# Interface mutations in a minibinder designed against HxpB

The target was the bacterial hexitol phosphatase HxpB.

Target sequence: MSAERQIQAAIFDMDGLLIDSEPLWDRAEHKVLGEVGVDFTRRHELPDTRGLRIDLVVELWFAHQPWSGPDQATVVQRIIDYVIAQVEETRPLLPGVREAVALCKAQGLKVGLASASPLYMLEKVLTMFELRDQFDALASADKLDYSKPHPLVYLNCAAALGVDPLCCVALEDSVNGMIASKAARMRSIVVPAAESQNDPRFSLADVKLPSLVSLTRENLLG

Starting binder sequence: MSEYKLEIEQVLGDAVATGFINGKPVIMMYDDGEYYHIAGPELDNDEVAEIVKEAMEKIREERR

Modelled complex:
Amino acid sequence: MSAERQIQAAIFDMDGLLIDSEPLWDRAEHKVLGEVGVDFTRRHELPDTRGLRIDLVVELWFAHQPWSGPDQATVVQRIIDYVIAQVEETRPLLPGVREAVALCKAQGLKVGLASASPLYMLEKVLTMFELRDQFDALASADKLDYSKPHPLVYLNCAAALGVDPLCCVALEDSVNGMIASKAARMRSIVVPAAESQNDPRFSLADVKLPSLVSLTRENLLG
Amino acid sequence: MSEYKLEIEQVLGDAVATGFINGKPVIMMYDDGEYYHIAGPELDNDEVAEIVKEAMEKIREERR
Repeated sequence: MSAERQIQAAIFDMDGLLIDSEPLWDRAEHKVLGEVGVDFTRRHELPDTRGLRIDLVVELWFAHQPWSGPDQATVVQRIIDYVIAQVEETRPLLPGVREAVALCKAQGLKVGLASASPLYMLEKVLTMFELRDQFDALASADKLDYSKPHPLVYLNCAAALGVDPLCCVALEDSVNGMIASKAARMRSIVVPAAESQNDPRFSLADVKLPSLVSLTRENLLG
Repeated sequence: MSEYKLEIEQVLGDAVATGFINGKPVIMMYDDGEYYHIAGPELDNDEVAEIVKEAMEKIREERR
């Protein structure tokens, strides 16, 4: 018998892989935090917040520039709601997403979503694009003790699909997401964000693609 | 004489550590008190584990 891993599931990231949402998160943060009085000219006084779950970003800003209005949970909720509204308005589905999901289903794979975003946002976004019925499991790291690059969200998704992590392929756009999937012992396909295309850490992935348009049966299954 | 230069970038509790060995990226997973190499350059896992163990012991001592 060849290697014990036969790919039986594909697990997708959402932000930056399915939807071009990073600019929308940036806009929402600027708008909502600005409304509570945050002075963004002092951004350089914070540690790097890239890749952090949104509640941690808000926590860092509050510790740095406390406000007296809404609590942090309310600010987080407003940011998320703004992003969802912007996704609905601009419909920023990335090229090749529908074809990639269809390819996975055509190969008989179970399909999962593993994201740092709240579960209700995952549901809404997939429903907006009429993809919800194509996804067999959704896993959110929103309330987990650890977020990417910790493997927990991918391990949870594999468990929800009823598939051994060694039989999963993960599709990611970020170094931290790729690391999470490799730490879960999964096959890893990366479609790097434009600003990080040359990051040497993407050499850790099994496959690097310029776009999901380039996904084939062969690079999917190995 | 071969030498491994390990640079730790991230340590994620008792689960994952990432960094570079001789300038090449590496992912290591924590299991039962030791880190194991799970992605990166083709190195002897025992050698990588020893390098990581020594580096983490040093980091722990410096934090005390």

All structures and effects described here came from a structure prediction model, and binding was never measured.

## 1. G40L

G40, in a binder loop, only grazed target L204. With leucine in its place, computed binding went up sharply, and the mutation was carried forward. L40 packed against target S203, and binder Y36 gained a contact with target R185. The added side chain probably filled space beside the target helix that glycine had left empty, and it may also have steadied the loop.

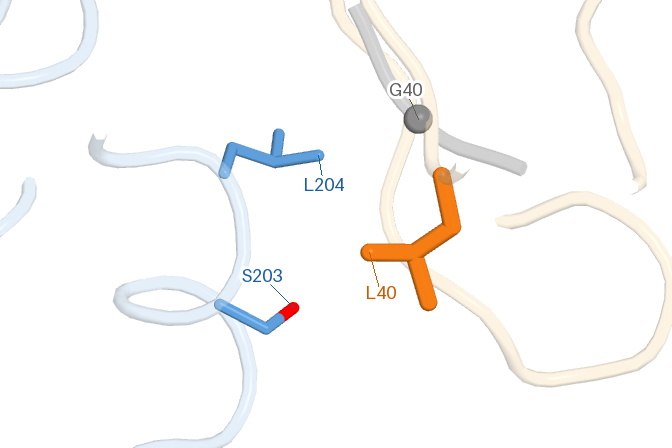
G40L beside target S203 and L204, with the old residue in gray, the new side chain in orange and target residues in blue. Dashes in these pictures mark polar contacts in a single prediction; the text counts only contacts that most of the models share.

## 2. Y36A

Binder Y36, on strand 4, now lay against target R185. Replacing it with alanine decreased predicted affinity relative to the best design so far. A36 scarcely reached the arginine, which suggested that the broad face of the tyrosine ring had supplied useful packing.

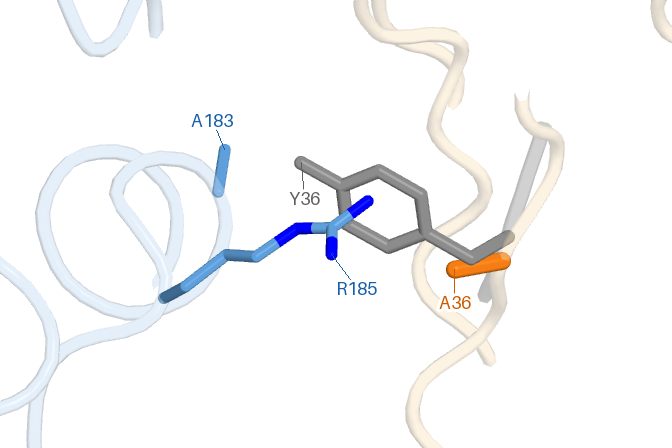
Y36A with target A183 and R185.

## 3. Y36D and L40P

This mutant put aspartate in place of binder Y36, which packed against target R185, and proline in place of binder L40, which rested on target S203. It was expected to be a weaker binder. D36 formed a salt bridge with R185, P40 packed against target L204, and binder L12 gained target H150. These contacts apparently did not make up for the original side chains, although the cost could not be divided between the mutations.

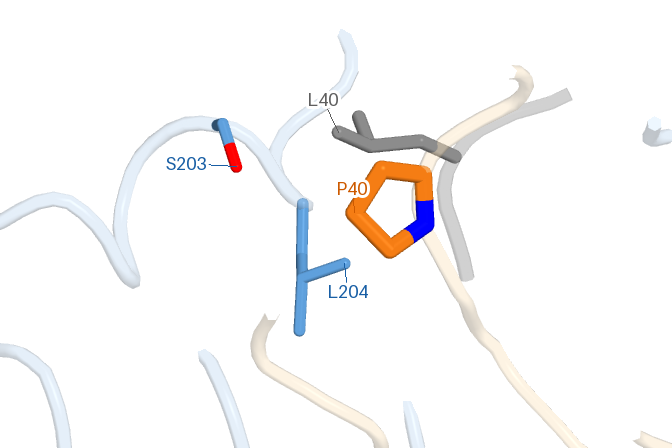
L40P with target S203 and L204.

## 4. L12M

Binder L12, on strand 1, contacted P149 in a target loop. Methionine at this position made computed binding go down steeply, and the binder could no longer be placed reliably. Both residues are hydrophobic, so shape was a plausible cause: a longer, more flexible chain may have suited the loop less well than a branched one.

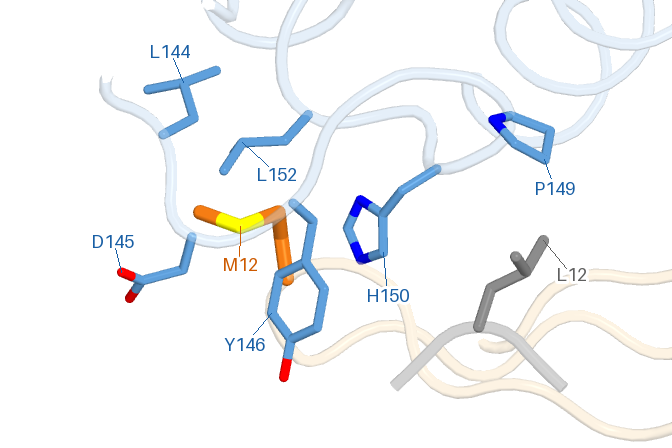
L12M laid onto the earlier design's pose, with target L144, D145, Y146, P149, H150 and L152.

## 5. K58E

K58, in the binder's helix, had no consistent contact with the target. When glutamate reversed its charge, predicted affinity decreased. E58 made no lasting contact either, so the interface contacts did not explain the result.

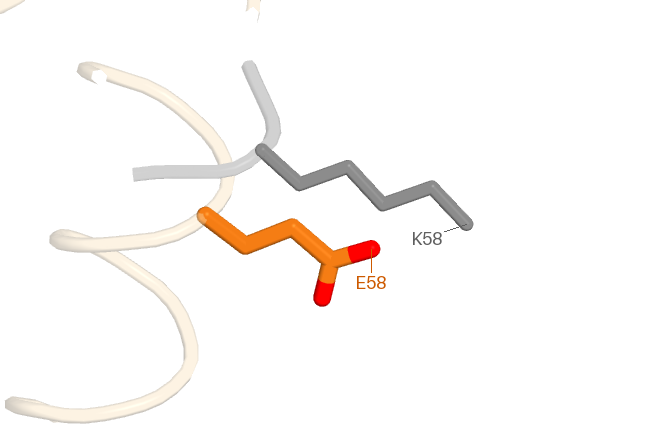
K58E, with no target residue near enough to be drawn.

## 6. Y36W

Tryptophan replaced binder Y36, whose ring lay against target R185. The mutant was expected to be a much weaker binder. W36 still packed against R185, leaving no lost contact to account for the drop. The bulkier ring may have fitted awkwardly, or the tyrosine hydroxyl may have mattered.

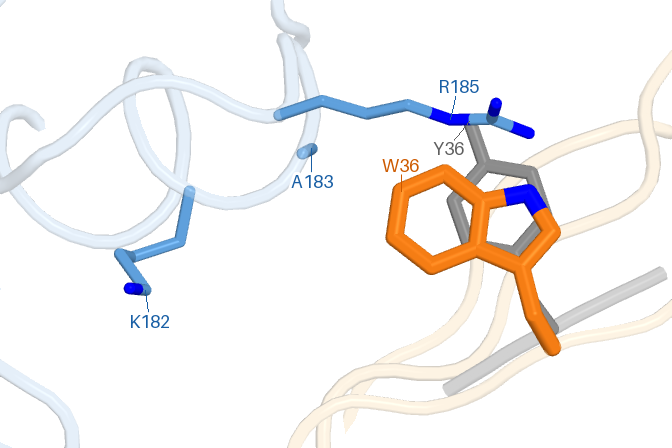
Y36W with target K182, A183 and R185.

## 7. Y36E

The same binder tyrosine, the packing partner of target R185, was changed to glutamate. Computed binding went down sharply, and the model gave no dependable arrangement of the complex. Although glutamate can pair with arginine, the mutants at this position together suggested that the size and shape of tyrosine counted for more than an opposite charge.

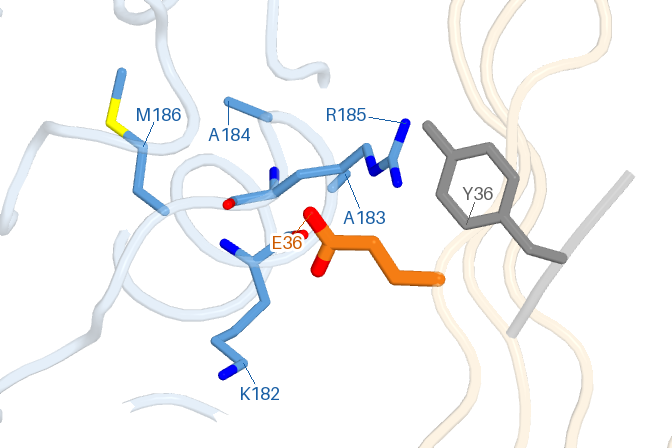
Y36E laid onto the earlier design's pose, with target K182, A183, A184, R185 and M186.

## 8. V26L

Binder V26, on strand 3, made only glancing contact with target L204. Lengthening it to leucine greatly decreased predicted affinity and left the binder's position uncertain. Since valine had touched the target so lightly, the effect may have been indirect. Its β-branched side chain favors strand conformations and could have supported the neighboring binder residues P25 and I27, both of which packed against L204.

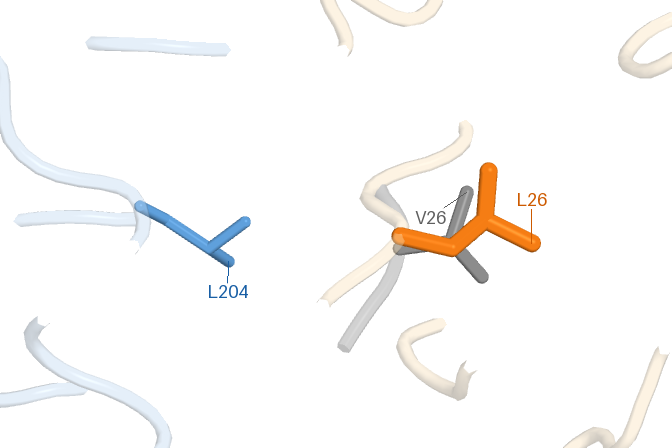
V26L with target L204.

## 9. V16L and D31E

Leucine replaced V16 on binder strand 2, which packed against target P151 and A183, and glutamate replaced D31 on strand 3, which just reached target R185. Predicted affinity increased, and both mutations joined G40L in the best design so far.

E31 formed a salt bridge with R185, while L16 lightly brushed target P149, H150, P151 and A183. Elsewhere, binder L12 gained packing with target H150, as did binder L40 with target L204. The extra methylene of glutamate plausibly brought its charge within reach of the arginine, but neither mutation was tested alone, so the gain belonged to the pair.

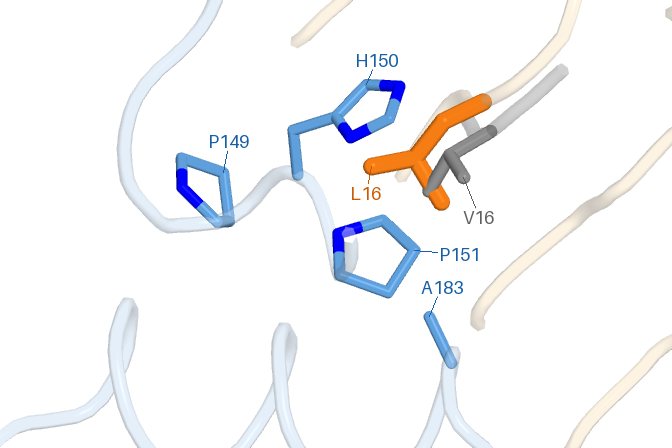
V16L with target P149, H150, P151 and A183.

## 10. T18I

Binder T18, on strand 2, sat against I179 in a target helix. With isoleucine there, computed binding went down by a wide margin, and no reliable complex emerged. Isoleucine keeps the β-branch of threonine but exchanges its hydroxyl for an ethyl group. Despite the hydrophobic partner, the position may have lacked room for the extra bulk or depended on the hydroxyl.

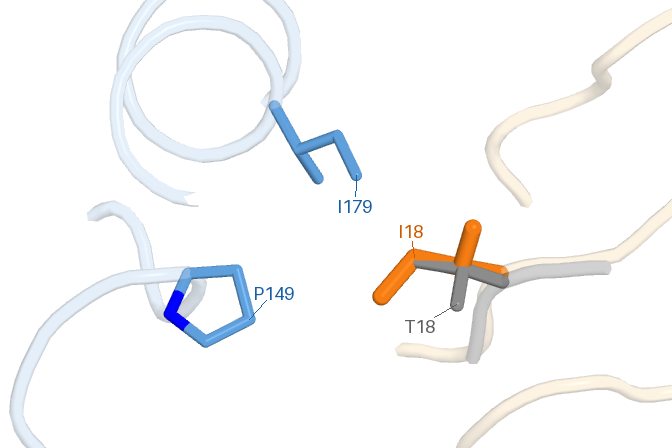
T18I with target P149 and I179.

## 11. F20D

F20, on binder strand 2, packed against target R201 and was mutated to aspartate. This mutant was expected to be a far weaker binder, and its placement on the target was unresolved. A small carboxylate probably could not replace the flat surface that the ring offered the arginine. R201 also already had an acidic partner in binder E9, which a second negative charge might have repelled.

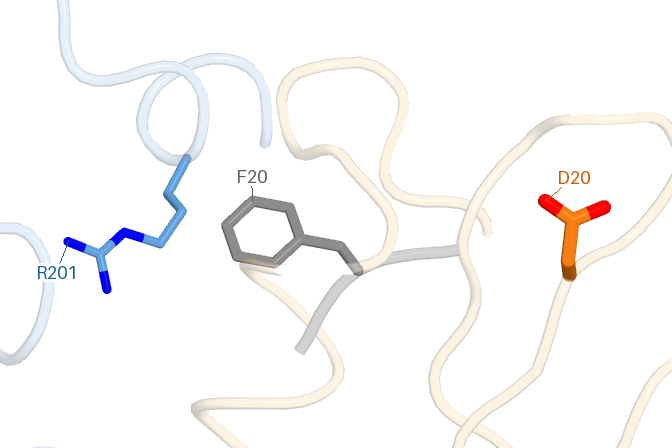
F20D laid onto the earlier design's pose, with target R201.

## 12. L16Y

Binder L16, in light contact with target P149, H150, P151 and A183, was changed to tyrosine. Predicted affinity decreased markedly. Y16 packed against H150, P151 and A183, and binder Y36 gained a hydrogen bond to target R185. However, binder Q10 lost its hydrogen bond to target N176, and binder L40 lost its packing with target L204. Making room for the ring may have shifted the binder, tightening one patch at the expense of others.

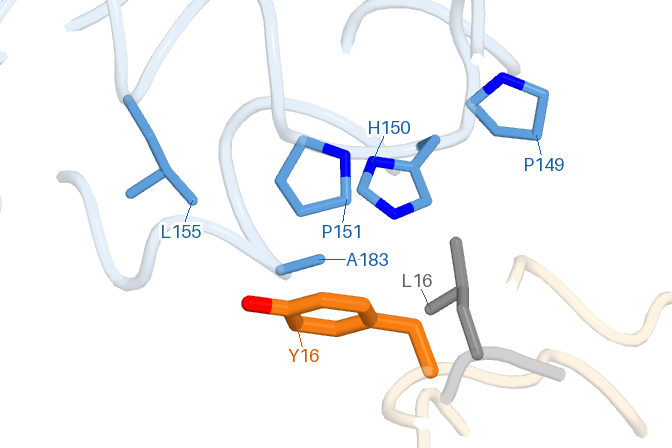
L16Y with target P149, H150, P151, L155 and A183.

## 13. L16E and F20Y

Glutamate replaced binder L16, which skimmed target P149 to P151 and A183, while tyrosine replaced binder F20, which lay against target R201. Computed binding went down steeply, with no trustworthy pose from which to read contacts. Either a charge beside a largely nonpolar patch or an added hydroxyl near R201 could have been responsible.

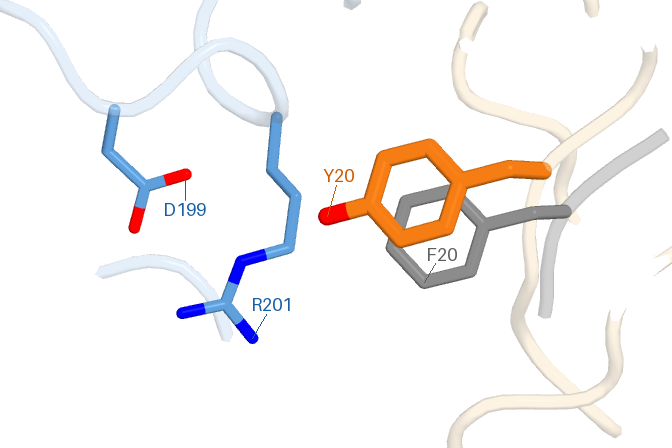
F20Y with target D199 and R201.

## 14. L40P

Binder L40, by now packed against both target S203 and L204, was mutated to proline on its own. The result was a large decrease in predicted affinity. P40 retained the packing with L204 but lost that with S203. Like the original glycine, proline probably lacked the reach of leucine, and its ring may also have constrained the loop unfavorably.

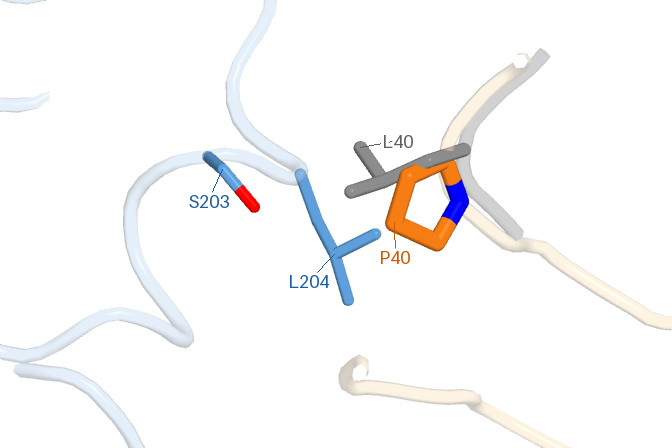
L40P beside target S203 and L204.

## 15. V26M and I38F

Binder V26, at the fringe of target L204, became methionine, and I38 on binder strand 4, which rested against target K182, became phenylalanine. The double mutant was expected to be a much weaker binder. M26 still grazed L204 and F38 still packed against K182, but binder L40 lost its packing with L204. Exchanging two β-branched residues for larger ones may have altered how the sheet sat on the target, though their effects were not separated.

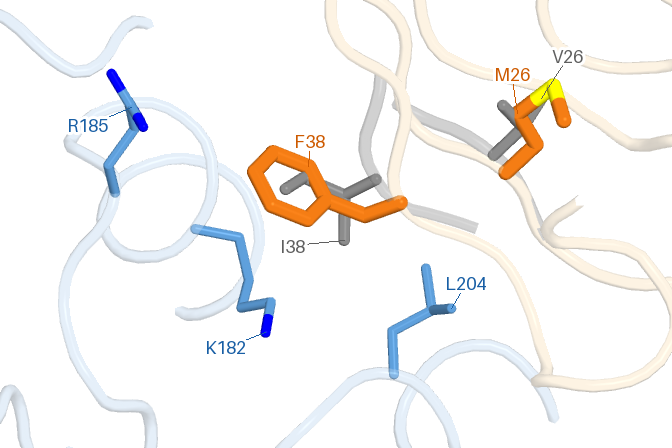
V26M and I38F with target K182, R185 and L204.

## 16. L12V and L40P

Valine replaced binder L12, which contacted target Y146, P149 and H150, and proline replaced binder L40, which contacted target S203 and L204. Computed binding went down sharply. P40 had no consistent partner, and V12 now lay at the edge of L204, indicating a different pose. L40P had been very costly alone and was therefore a likely contributor.

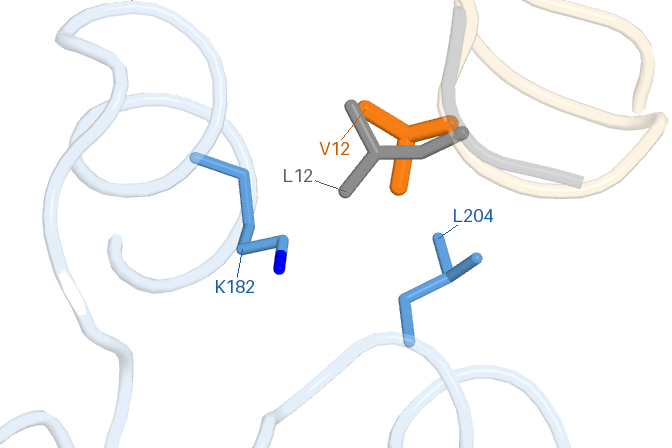
L12V with target K182 and L204, the old binder laid onto the new pose.

## 17. L12V

Binder L12, packed against target Y146, P149 and H150, was changed to valine with binder L40 left intact. Predicted affinity increased, and this mutant became the best design so far. V12 kept the same partners, and binder L16 now packed against P149. The compact, strand-favoring valine may have let the sheet settle closer to the target loop. This result also pointed to proline as the source of the loss in the preceding mutant.

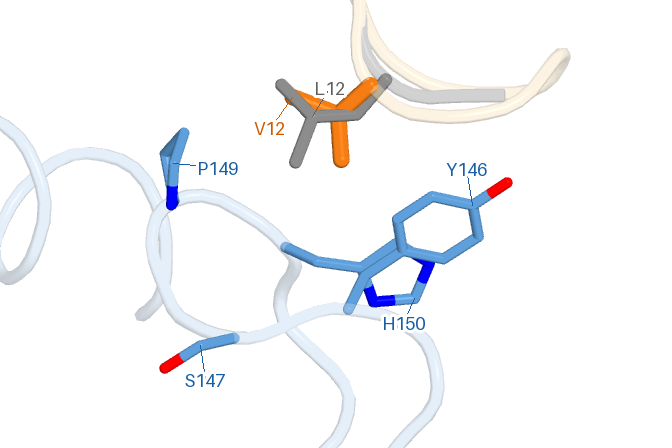
L12V with target Y146, S147, P149 and H150.

## 18. L16M

Binder L16, resting against target P149, was replaced with methionine. Computed binding was essentially unchanged, and leucine was retained. M16 packed against P149 and target A183, but packing was lost between binder I27 and target K182 and between binder L40 and target L204. The gain and the losses appeared to balance.

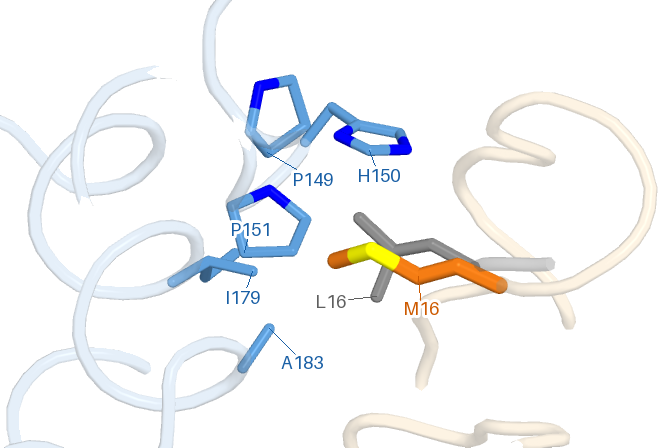
L16M with target P149, H150, P151, I179 and A183.

## Final design and interface preferences

Mutant 17 was the best design overall. It carried L12V, V16L, D31E and G40L and was expected to be a much stronger binder than the starting design, with a confidently predicted interface.

Final binder sequence: MSEYKLEIEQVVGDALATGFINGKPVIMMYEDGEYYHIALPELDNDEVAEIVKEAMEKIREERR

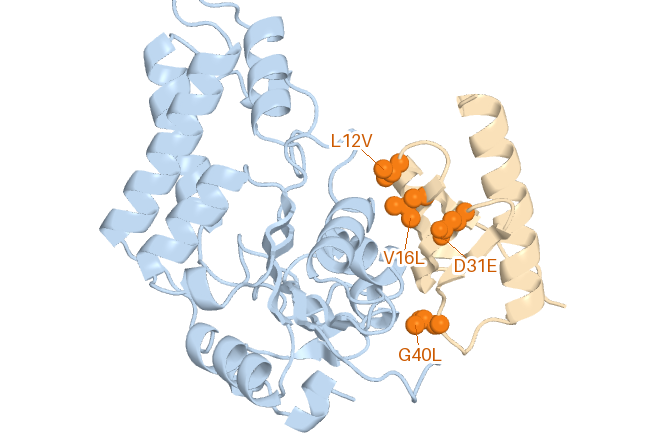
The final complex, with the target in pale blue, the binder in pale orange and side chains that differ from the start as orange spheres.

The predictions favored a binder sheet with closely fitted, mostly aliphatic side chains. Against the target loop containing Y146, P149 and H150, they preferred valine at binder position 12 and leucine or methionine at 16. Along the target helices, binder T18 met I179, I27 met I179, K182 and L204, M29 met A183, and I38 met K182. Binder P25 lay against target R201 and L204, and leucine at binder position 40 covered target S203 and L204.

Each of the two target arginines in the site had both an aromatic and an acidic partner: binder F20 and E9 for R201, and binder Y36 and E31 for R185. Binder Q10 added a hydrogen bond to target N176. Binder positions 9, 10, 25, 27 and 29 were never varied, so their roles rested on modelled contacts alone.

The predictions disfavored trading either of those aromatic residues for an acid, putting alanine or tryptophan at binder position 36, putting glycine or proline at 40, and reversing the charge at 58. Longer or bulkier side chains also fared poorly in L12M, L16Y, T18I and V26L. In the model, this target favored moderately sized nonpolar side chains, with acids placed alongside the aromatic rings that met its arginines.